# Substitutions in a minibinder against PurS

The target is the phosphoribosylformylglycinamidine synthase subunit PurS from an unclassified Synechococcus.

Target sequence: MLRFVARVQVQLRPSVLDPAGEATKAAANRLGISGLQKLRIGKAIELELEAANREEAMASVELLSDRLLANPVIENWSVVLEQME

Starting binder sequence: SRIYRFKAVEAKEKKDGFYTIYLFFEDEEGNKVVVALGNIEAKSEEELEEILREYEKYIGRTLEEVLKVINQ

Structure prediction before any mutation:
């Protein structure tokens, strides 16, 4: 069994409105922060897993990302997978 | 610190019009990092090929440089 670290990022698709990002941008303006052109909020997830090989590890992380971490209708995801040790 | 360089890009269809794009990186010692970009839409084979060609322009670049492009 080999060990892997996966760093997953989940973000709304660019075409999807981000109301939380817009609300945060408005609040930042009230704090006196000027010049914000764009603010979008996503999720960053770090995880570790054991698998027989890289292909199995990636398949597991893809399934997790697509089924649990992201809503595949409105979000995309990216994974950086690195073998430990 | 290790410097991983971009070596290859591949795509796999998840379902009609949606793809996972794989970016393969290696350092000088042969250690590997793989980046997967999920739920990427391409409306045609031509559009998919254009997407792949854009990533292929970055072959030889570092992982950090390519991640900046991905996160735009």
């Amino acid at each position: 069994m080999l060990r892997f670290v996966a760093r997953v990022q989940v973000q709304l698709r660019p075409s999807v409105l981000d109301p939380a990002g817009e609300a945060t941008k408005a609040a930042a303006n009230r704090l006196g922060i000027s010049g914000l052109q764009k603010l979008r909020i996503g999720k960053a997830i770090e995880l570790e897993l054991e698998a027989a090989n890289r292909e199995e590890a990636m398949a597991s992380v893809e399934l997790l990302s697509d089924r649990l971490l992201a809503n595949p209708v409105i979000e995309n995801w990216s994974v950086v997978l690195e073998q430990m040790e | 610190s290790r410097i991983y360089r971009f070596k290859a890009v591949e795509a796999k269809e998840k379902k009609d019009g949606f793809y996972t794009i794989y970016l393969f990186f290696e350092d000088e010692e042969g250690n590997k990092v793989v980046v997967a970009l999920g739920n990427i839409e391409a409306k045609s084979e031509e559009e998919l090929e254009e997407i792949l060609r854009e990533y292929e322009k970055y072959i030889g670049r570092t992982l950090e440089e390519v991640l900046k492009v991905i996160n735009q």

All structures and binding outcomes described here are computed predictions, not measurements.

## 1. Position 39

The starting binder is the first baseline, and it receives N to H at position 39. This loop asparagine hydrogen-bonds with target R13, D66 and the E75 backbone, and rests against P72.

Versus the baseline, the variant is predicted to be the weaker binder. Histidine keeps those contacts and adds packing against target D66, N76 and W77, while binder K14 moves its salt bridge from target D66 to E62. These contacts do not readily explain the decline.

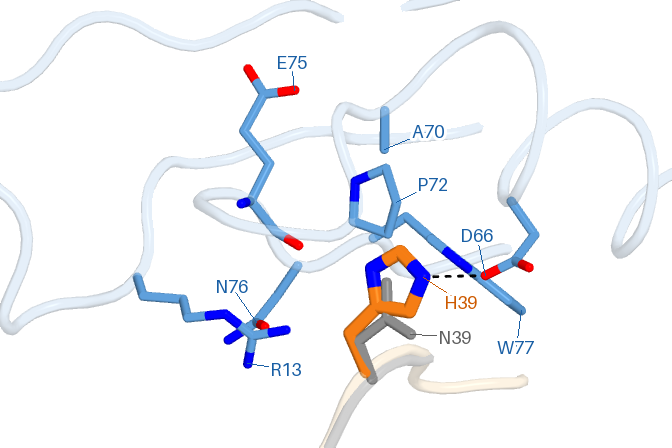
N to H at position 39, with the old side chain gray, the new one orange, and target residues including R13, D66 and P72 blue. Throughout, dashed lines are the polar contacts of just the one model drawn; the text goes by what most predictions agree on, which may be fewer bonds.

## 2. Positions 33 and 37

This variant combines V to I at position 33 and L to W at position 37. Both lie in the binder's third strand, where valine touches target E82 and leucine touches target S78.

Placed in the baseline, the pair shifts predicted binding very unfavorably. No reliable bound arrangement emerges, so neither new contacts nor a cause can be identified.

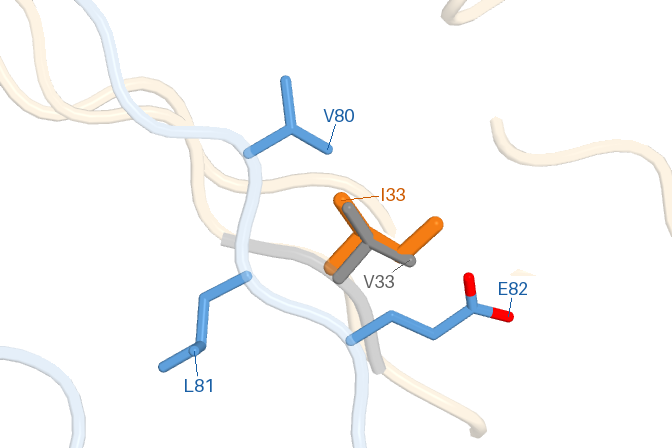
V to I at position 33, with target V80, L81 and E82.

## 3. Positions 36, 37 and 39

The substitutions are A to E at position 36, L to I at position 37 and N to S at position 39. Binder A36 touches target M58 and pairs with the V79 backbone; the leucine meets target S78, and the asparagine target R13, D66, P72 and E75.

The variant shows poorer modelled binding. Glutamate lands near target E62, suggesting charge repulsion. However, isoleucine only grazes the target and serine loses target P72 and E75, so the cost may be shared.

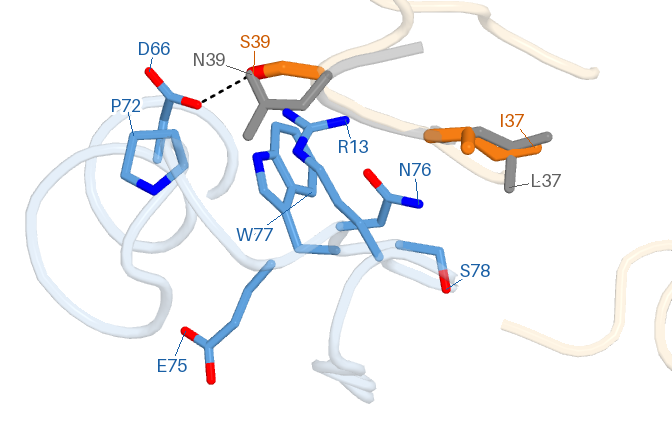
N to S at position 39 and L to I at position 37, with target R13, D66, P72 and S78.

## 4. Positions 20, 36 and 71

Here T to N at position 20 accompanies A to F at position 36 and N to D at position 71. The alanine contacts target M58 and V79, while binder T20 brushes target E62 and W77, and binder N71 brushes target Q9.

For predicted binding, the combination is harmful. This is despite binder N20 hydrogen-bonding to target E62 and phenylalanine reaching target V61, W77 and L81, among others. The ring may crowd the paired strands, although its effect is not isolated.

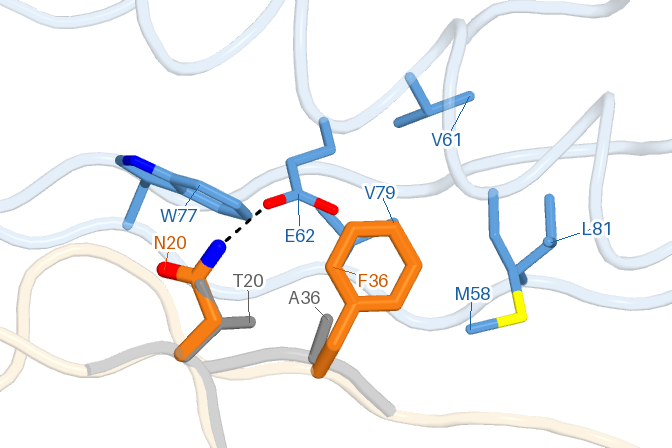
A to F at position 36 and T to N at position 20, with target M58, V61, E62 and W77.

## 5. Position 22

The substitution is Y to I at position 22, in the binder's second strand. Tyrosine lies against target E62 and hydrogen-bonds to it.

Compared with the baseline, this variant is expected to bind more weakly. Isoleucine makes no lasting target contact, and a new salt bridge from binder K12 to target E62 apparently fails to compensate.

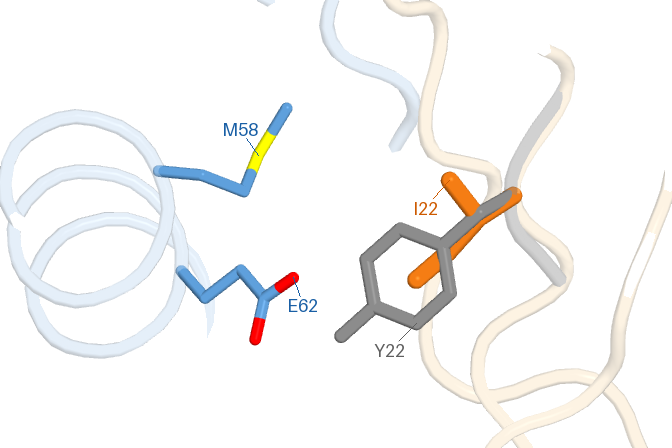
Y to I at position 22, with target M58 and E62.

## 6. Positions 32, 33 and 71

This variant carries K to Q at position 32, V to Y at position 33 and N to S at position 71. The original residues respectively make a backbone hydrogen bond to target R54, touch E82 and graze Q9.

Together they shift computed binding unfavorably. Tyrosine adds contact with target V80, but glutamine scarcely reaches R54 and serine has no stable partner. Binder V34 also loses its packing against target R54 and its backbone bond to L81, suggesting that the strand pairing frays.

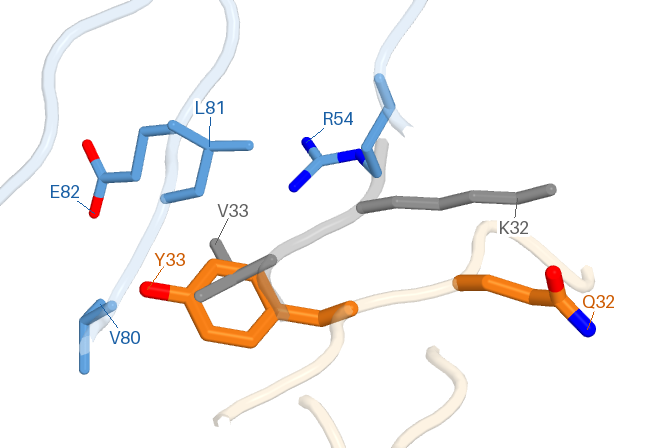
V to Y at position 33 and K to Q at position 32, with target R54, V80, L81 and E82.

## 7. Positions 36, 38 and 39

The substitutions are A to P at position 36, G to E at position 38 and N to P at position 39. Alanine and glycine pair with the backbones of target V79 and W77, while asparagine contacts target R13, D66, P72 and E75.

The variant shows much poorer predicted binding, and modelling yields no dependable complex. Proline lacks an amide hydrogen and could break strand pairing at position 36, while glutamate may not fit where glycine sits. Neither explanation is tested alone.

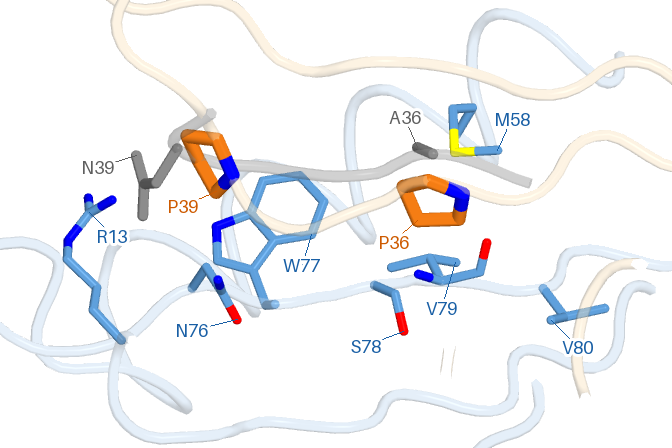
N to P at position 39 and A to P at position 36, laid onto the earlier design's pose, with target R13, M58, W77 and V79.

## 8. Position 22

The substitution Y to F at position 22 removes the hydroxyl from the tyrosine that touches and hydrogen-bonds to target E62.

For modelled binding, the change is harmful. Phenylalanine lies against target M58 and E62, and binder K12 gains a salt bridge to the latter, but the hydrogen bond is gone. As with isoleucine, the missing hydroxyl probably matters.

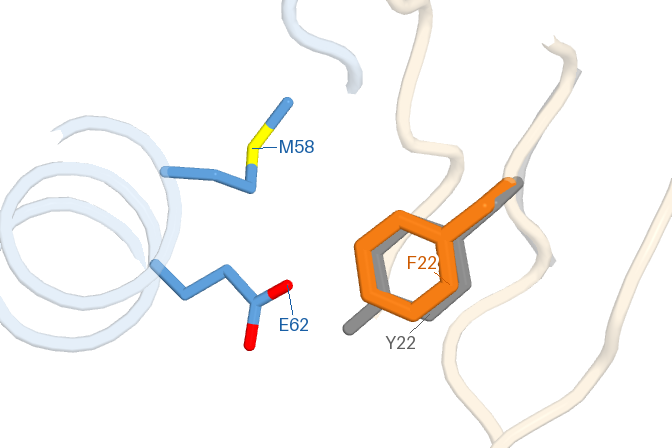
Y to F at position 22, with target M58 and E62.

## 9. Position 39

Here N to P at position 39 is tested alone, replacing the asparagine that contacts target R13, D66, P72 and E75.

Versus the baseline, the variant is predicted to be the stronger binder, and it becomes the new baseline. Proline retains only the contact with target P72. Binder T20 gains a hydrogen bond to target E62, and binder K14 switches from target D66 to E62. That switch also accompanies histidine at position 39, so a likelier explanation is that proline stiffens the loop in a suitable shape.

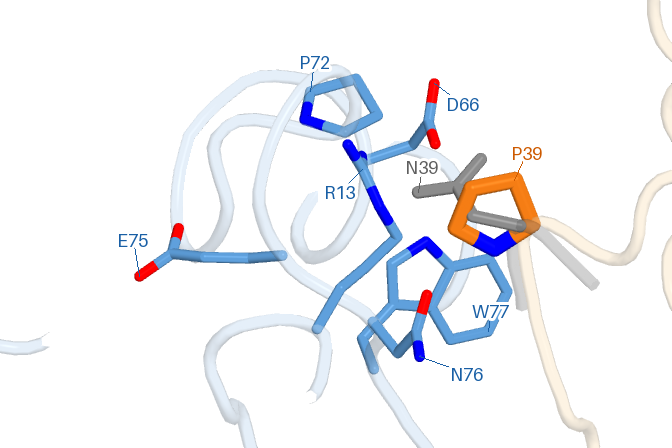
N to P at position 39, with target R13, D66, P72 and E75.

## 10. Positions 22, 34 and 39

This variant combines Y to I at position 22, V to S at position 34 and P to R at position 39. Tyrosine bonds to target E62, valine touches R54 and M58 while pairing with L81, and proline meets P72.

Placed in the baseline, these substitutions shift predicted binding sharply downward. Arginine gains a salt bridge with target D66, but isoleucine hardly reaches E62 and serine keeps only its backbone bond. Lost packing, hydrogen bonding and loop rigidity may all contribute.

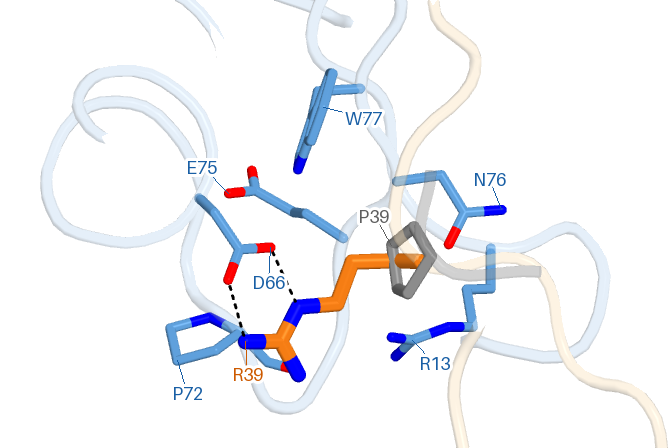
P to R at position 39, with target D66, P72 and N76.

## 11. Position 14

The substitution is K to F at position 14, in the binder's first strand. In the baseline, this lysine forms a salt bridge with target E62.

The variant shows far poorer computed binding. Phenylalanine rests against target D66 but cannot balance its charge, which suggests that this acidic helix face prefers a positive partner.

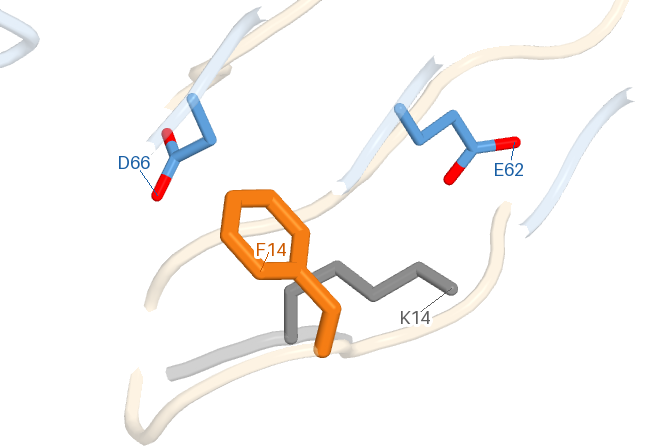
K to F at position 14, with target E62 and D66.

## 12. Positions 7, 14 and 53

The substitutions are K to V at position 7, K to R at position 14 and R to K at position 53. Of these, only binder K14 steadily contacts the target, at E62.

For predicted binding, the set is beneficial, and all three enter the baseline. Binder R14 forms a salt bridge with target D66, and binder R2 gains one with target E85, while binder T20 loses its bond to target E62. Arginine's broad guanidinium group suits carboxylates and plausibly helps at position 14, though the other substitutions may contribute.

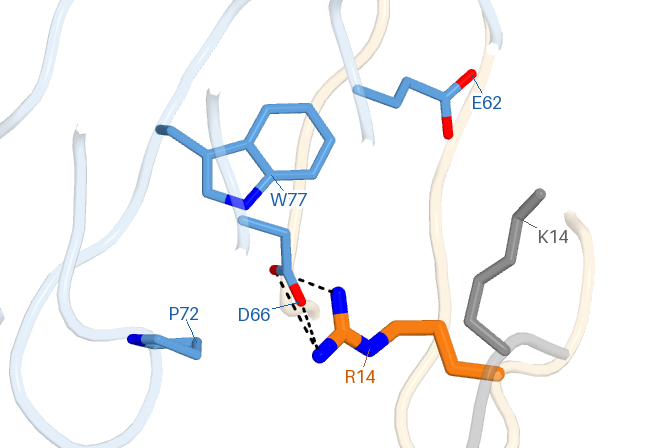
K to R at position 14, with target E62, D66, P72 and W77.

## 13. Positions 32, 35 and 67

This variant carries K to Y at position 32, V to T at position 35 and L to F at position 67. Lysine sits near the similarly charged target R54, while valine and leucine both touch target V80.

Against the baseline, the variant is expected to be much the weaker binder. Phenylalanine maintains contact with target V80, but tyrosine and threonine only skim the surface. Placing polar threonine beside hydrophobic target V80 is one possible cost.

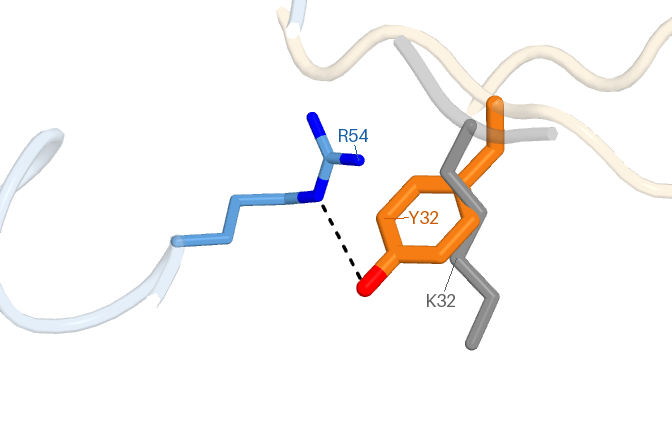
K to Y at position 32, with target R54.

## 14. Positions 33 and 34

Here V to L at position 33 joins V to W at position 34. The first valine touches target E82; the second touches target R54 and M58 and pairs with L81.

The pair shifts modelled binding favorably, and both are carried forward. Leucine adds target V80, and tryptophan spans target R54, E55 and M58 with the backbone bond intact. Binder Y4 and A36 gain packing against target E82 and W77, respectively. Fuller surface coverage probably explains the gain, which cannot be assigned to either substitution alone.

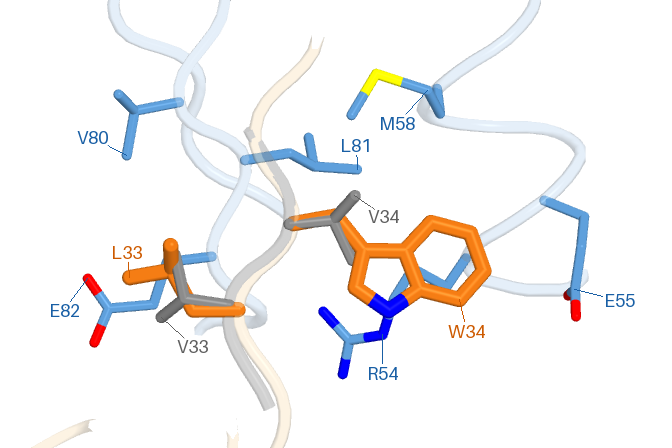
V to W at position 34 and V to L at position 33, with target R54, E55, M58, V80 and E82.

## 15. Positions 34 and 37

The substitutions are W to Y at position 34 and L to W at position 37. The existing tryptophan covers target R54, E55 and M58, and leucine meets target S78.

The variant shows much poorer predicted binding. Tyrosine gives up target E55 and M58, while the new tryptophan spreads over target N76, W77 and S78. Reduced helix coverage may be responsible, but so may bulk at position 37, since both variants with tryptophan there fare badly.

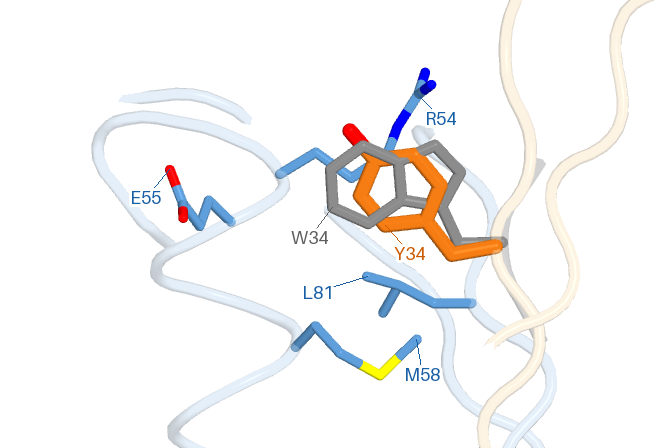
W to Y at position 34, with target R54, E55, M58 and L81.

## 16. Positions 32, 36 and 71

This variant combines K to Q at position 32, A to F at position 36 and N to L at position 71. Lysine contacts target R54, alanine sits against M58, E62 and W77, and asparagine grazes Q9.

For computed binding, the combination is very harmful. Glutamine hydrogen-bonds to target R54, phenylalanine again makes extensive contacts, and leucine remains peripheral. In both variants with binder F36, binder Y22 shifts its packing from target E62 to M58, hinting that the ring displaces a useful neighbor.

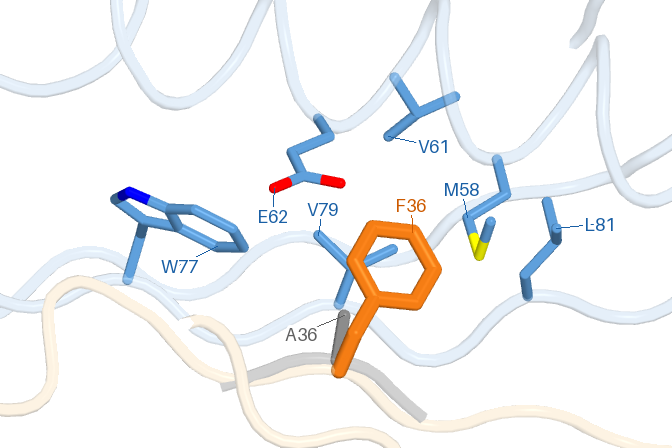
A to F at position 36, with target M58, V61, E62 and W77.

## 17. Positions 22 and 67

Here Y to W at position 22 accompanies L to M at position 67. Tyrosine bonds to target E62, and leucine lightly touches target V80.

Versus the baseline, the variant is predicted to bind far more weakly. Tryptophan exchanges target E62 for M58, methionine remains marginal, and binder K32 loses its hold on target R54. Loss of the tyrosine hydrogen bond is a likely factor, consistent with every replacement at position 22.

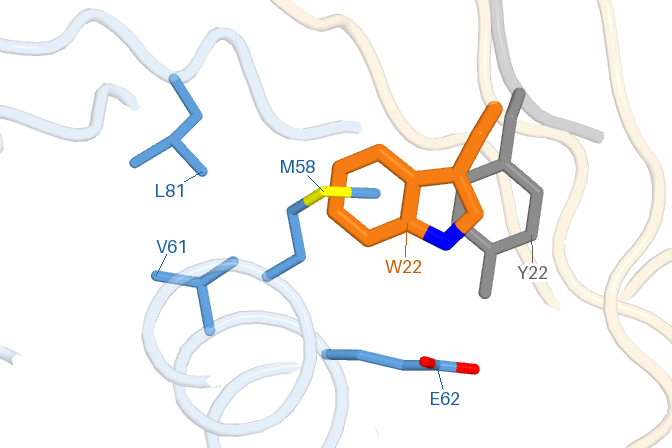
Y to W at position 22, with target M58, V61, E62 and L81.

## 18. Positions 2 and 67

The substitutions are R to Y at position 2 and L to F at position 67. The old residues only brush target E82 and V80, respectively.

Placed in the baseline, they shift predicted binding unfavorably. Tyrosine finds no stable partner, and phenylalanine gains contact with target V80 as binder V35 loses it. Competition for that surface, or loss of positive charge near the target's acidic end, could explain the decline.

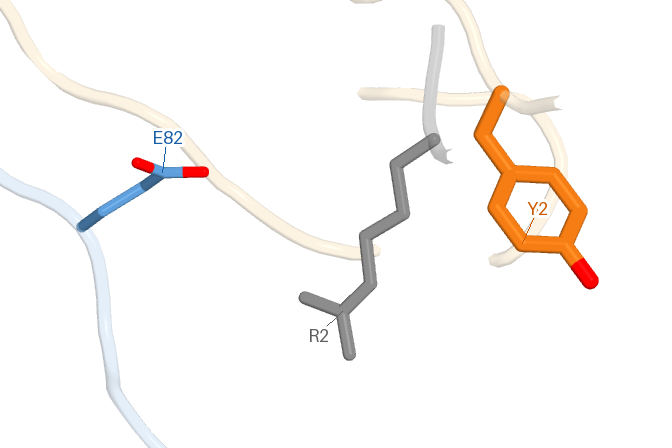
R to Y at position 2, with target E82.

## The resulting design and the target's preferences

Variant 14 is the best overall, with a confidently modelled interface and far better predicted binding than the start. It carries the new binder residues V7, R14, L33, W34, P39 and K53.

Final binder sequence: SRIYRFVAVEAKERKDGFYTIYLFFEDEEGNKLWVALGPIEAKSEEELEEILKEYEKYIGRTLEEVLKVINQ

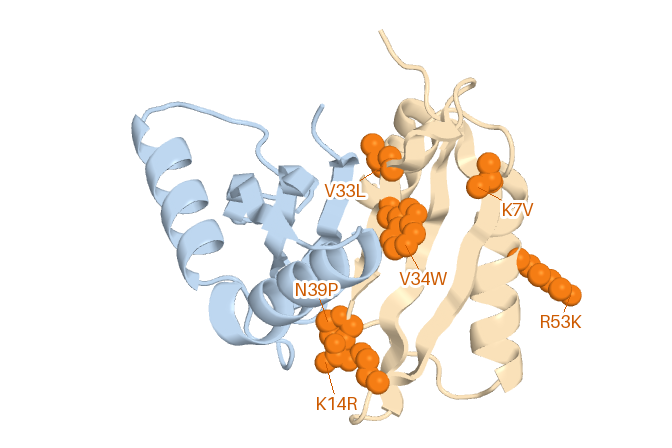
The final complex, with the target pale blue, the binder pale orange and side chains that differ from the start as orange spheres.

The predictions favor a binder strand that pairs with the target's own, through backbone bonds from binder positions 34, 36 and 38 to target L81, V79 and W77. Along it, the favored pattern is leucine at 33 with tryptophan at 34, moderate aliphatic side chains at 35 and 37, and small residues at 36 and 38, followed by a loop proline at 39. Facing acidic target E62 and D66, they favor a hydrogen-bonding tyrosine at binder position 22 and a positive side chain at 14.

The clearest predicted penalties come from removing that hydroxyl or that charge. Combined substitutions also argue, less directly, against proline, glutamate or phenylalanine at 36, tryptophan at 37, and small polar residues at 34 or 35. Additional contacts alone do not ensure better predicted binding.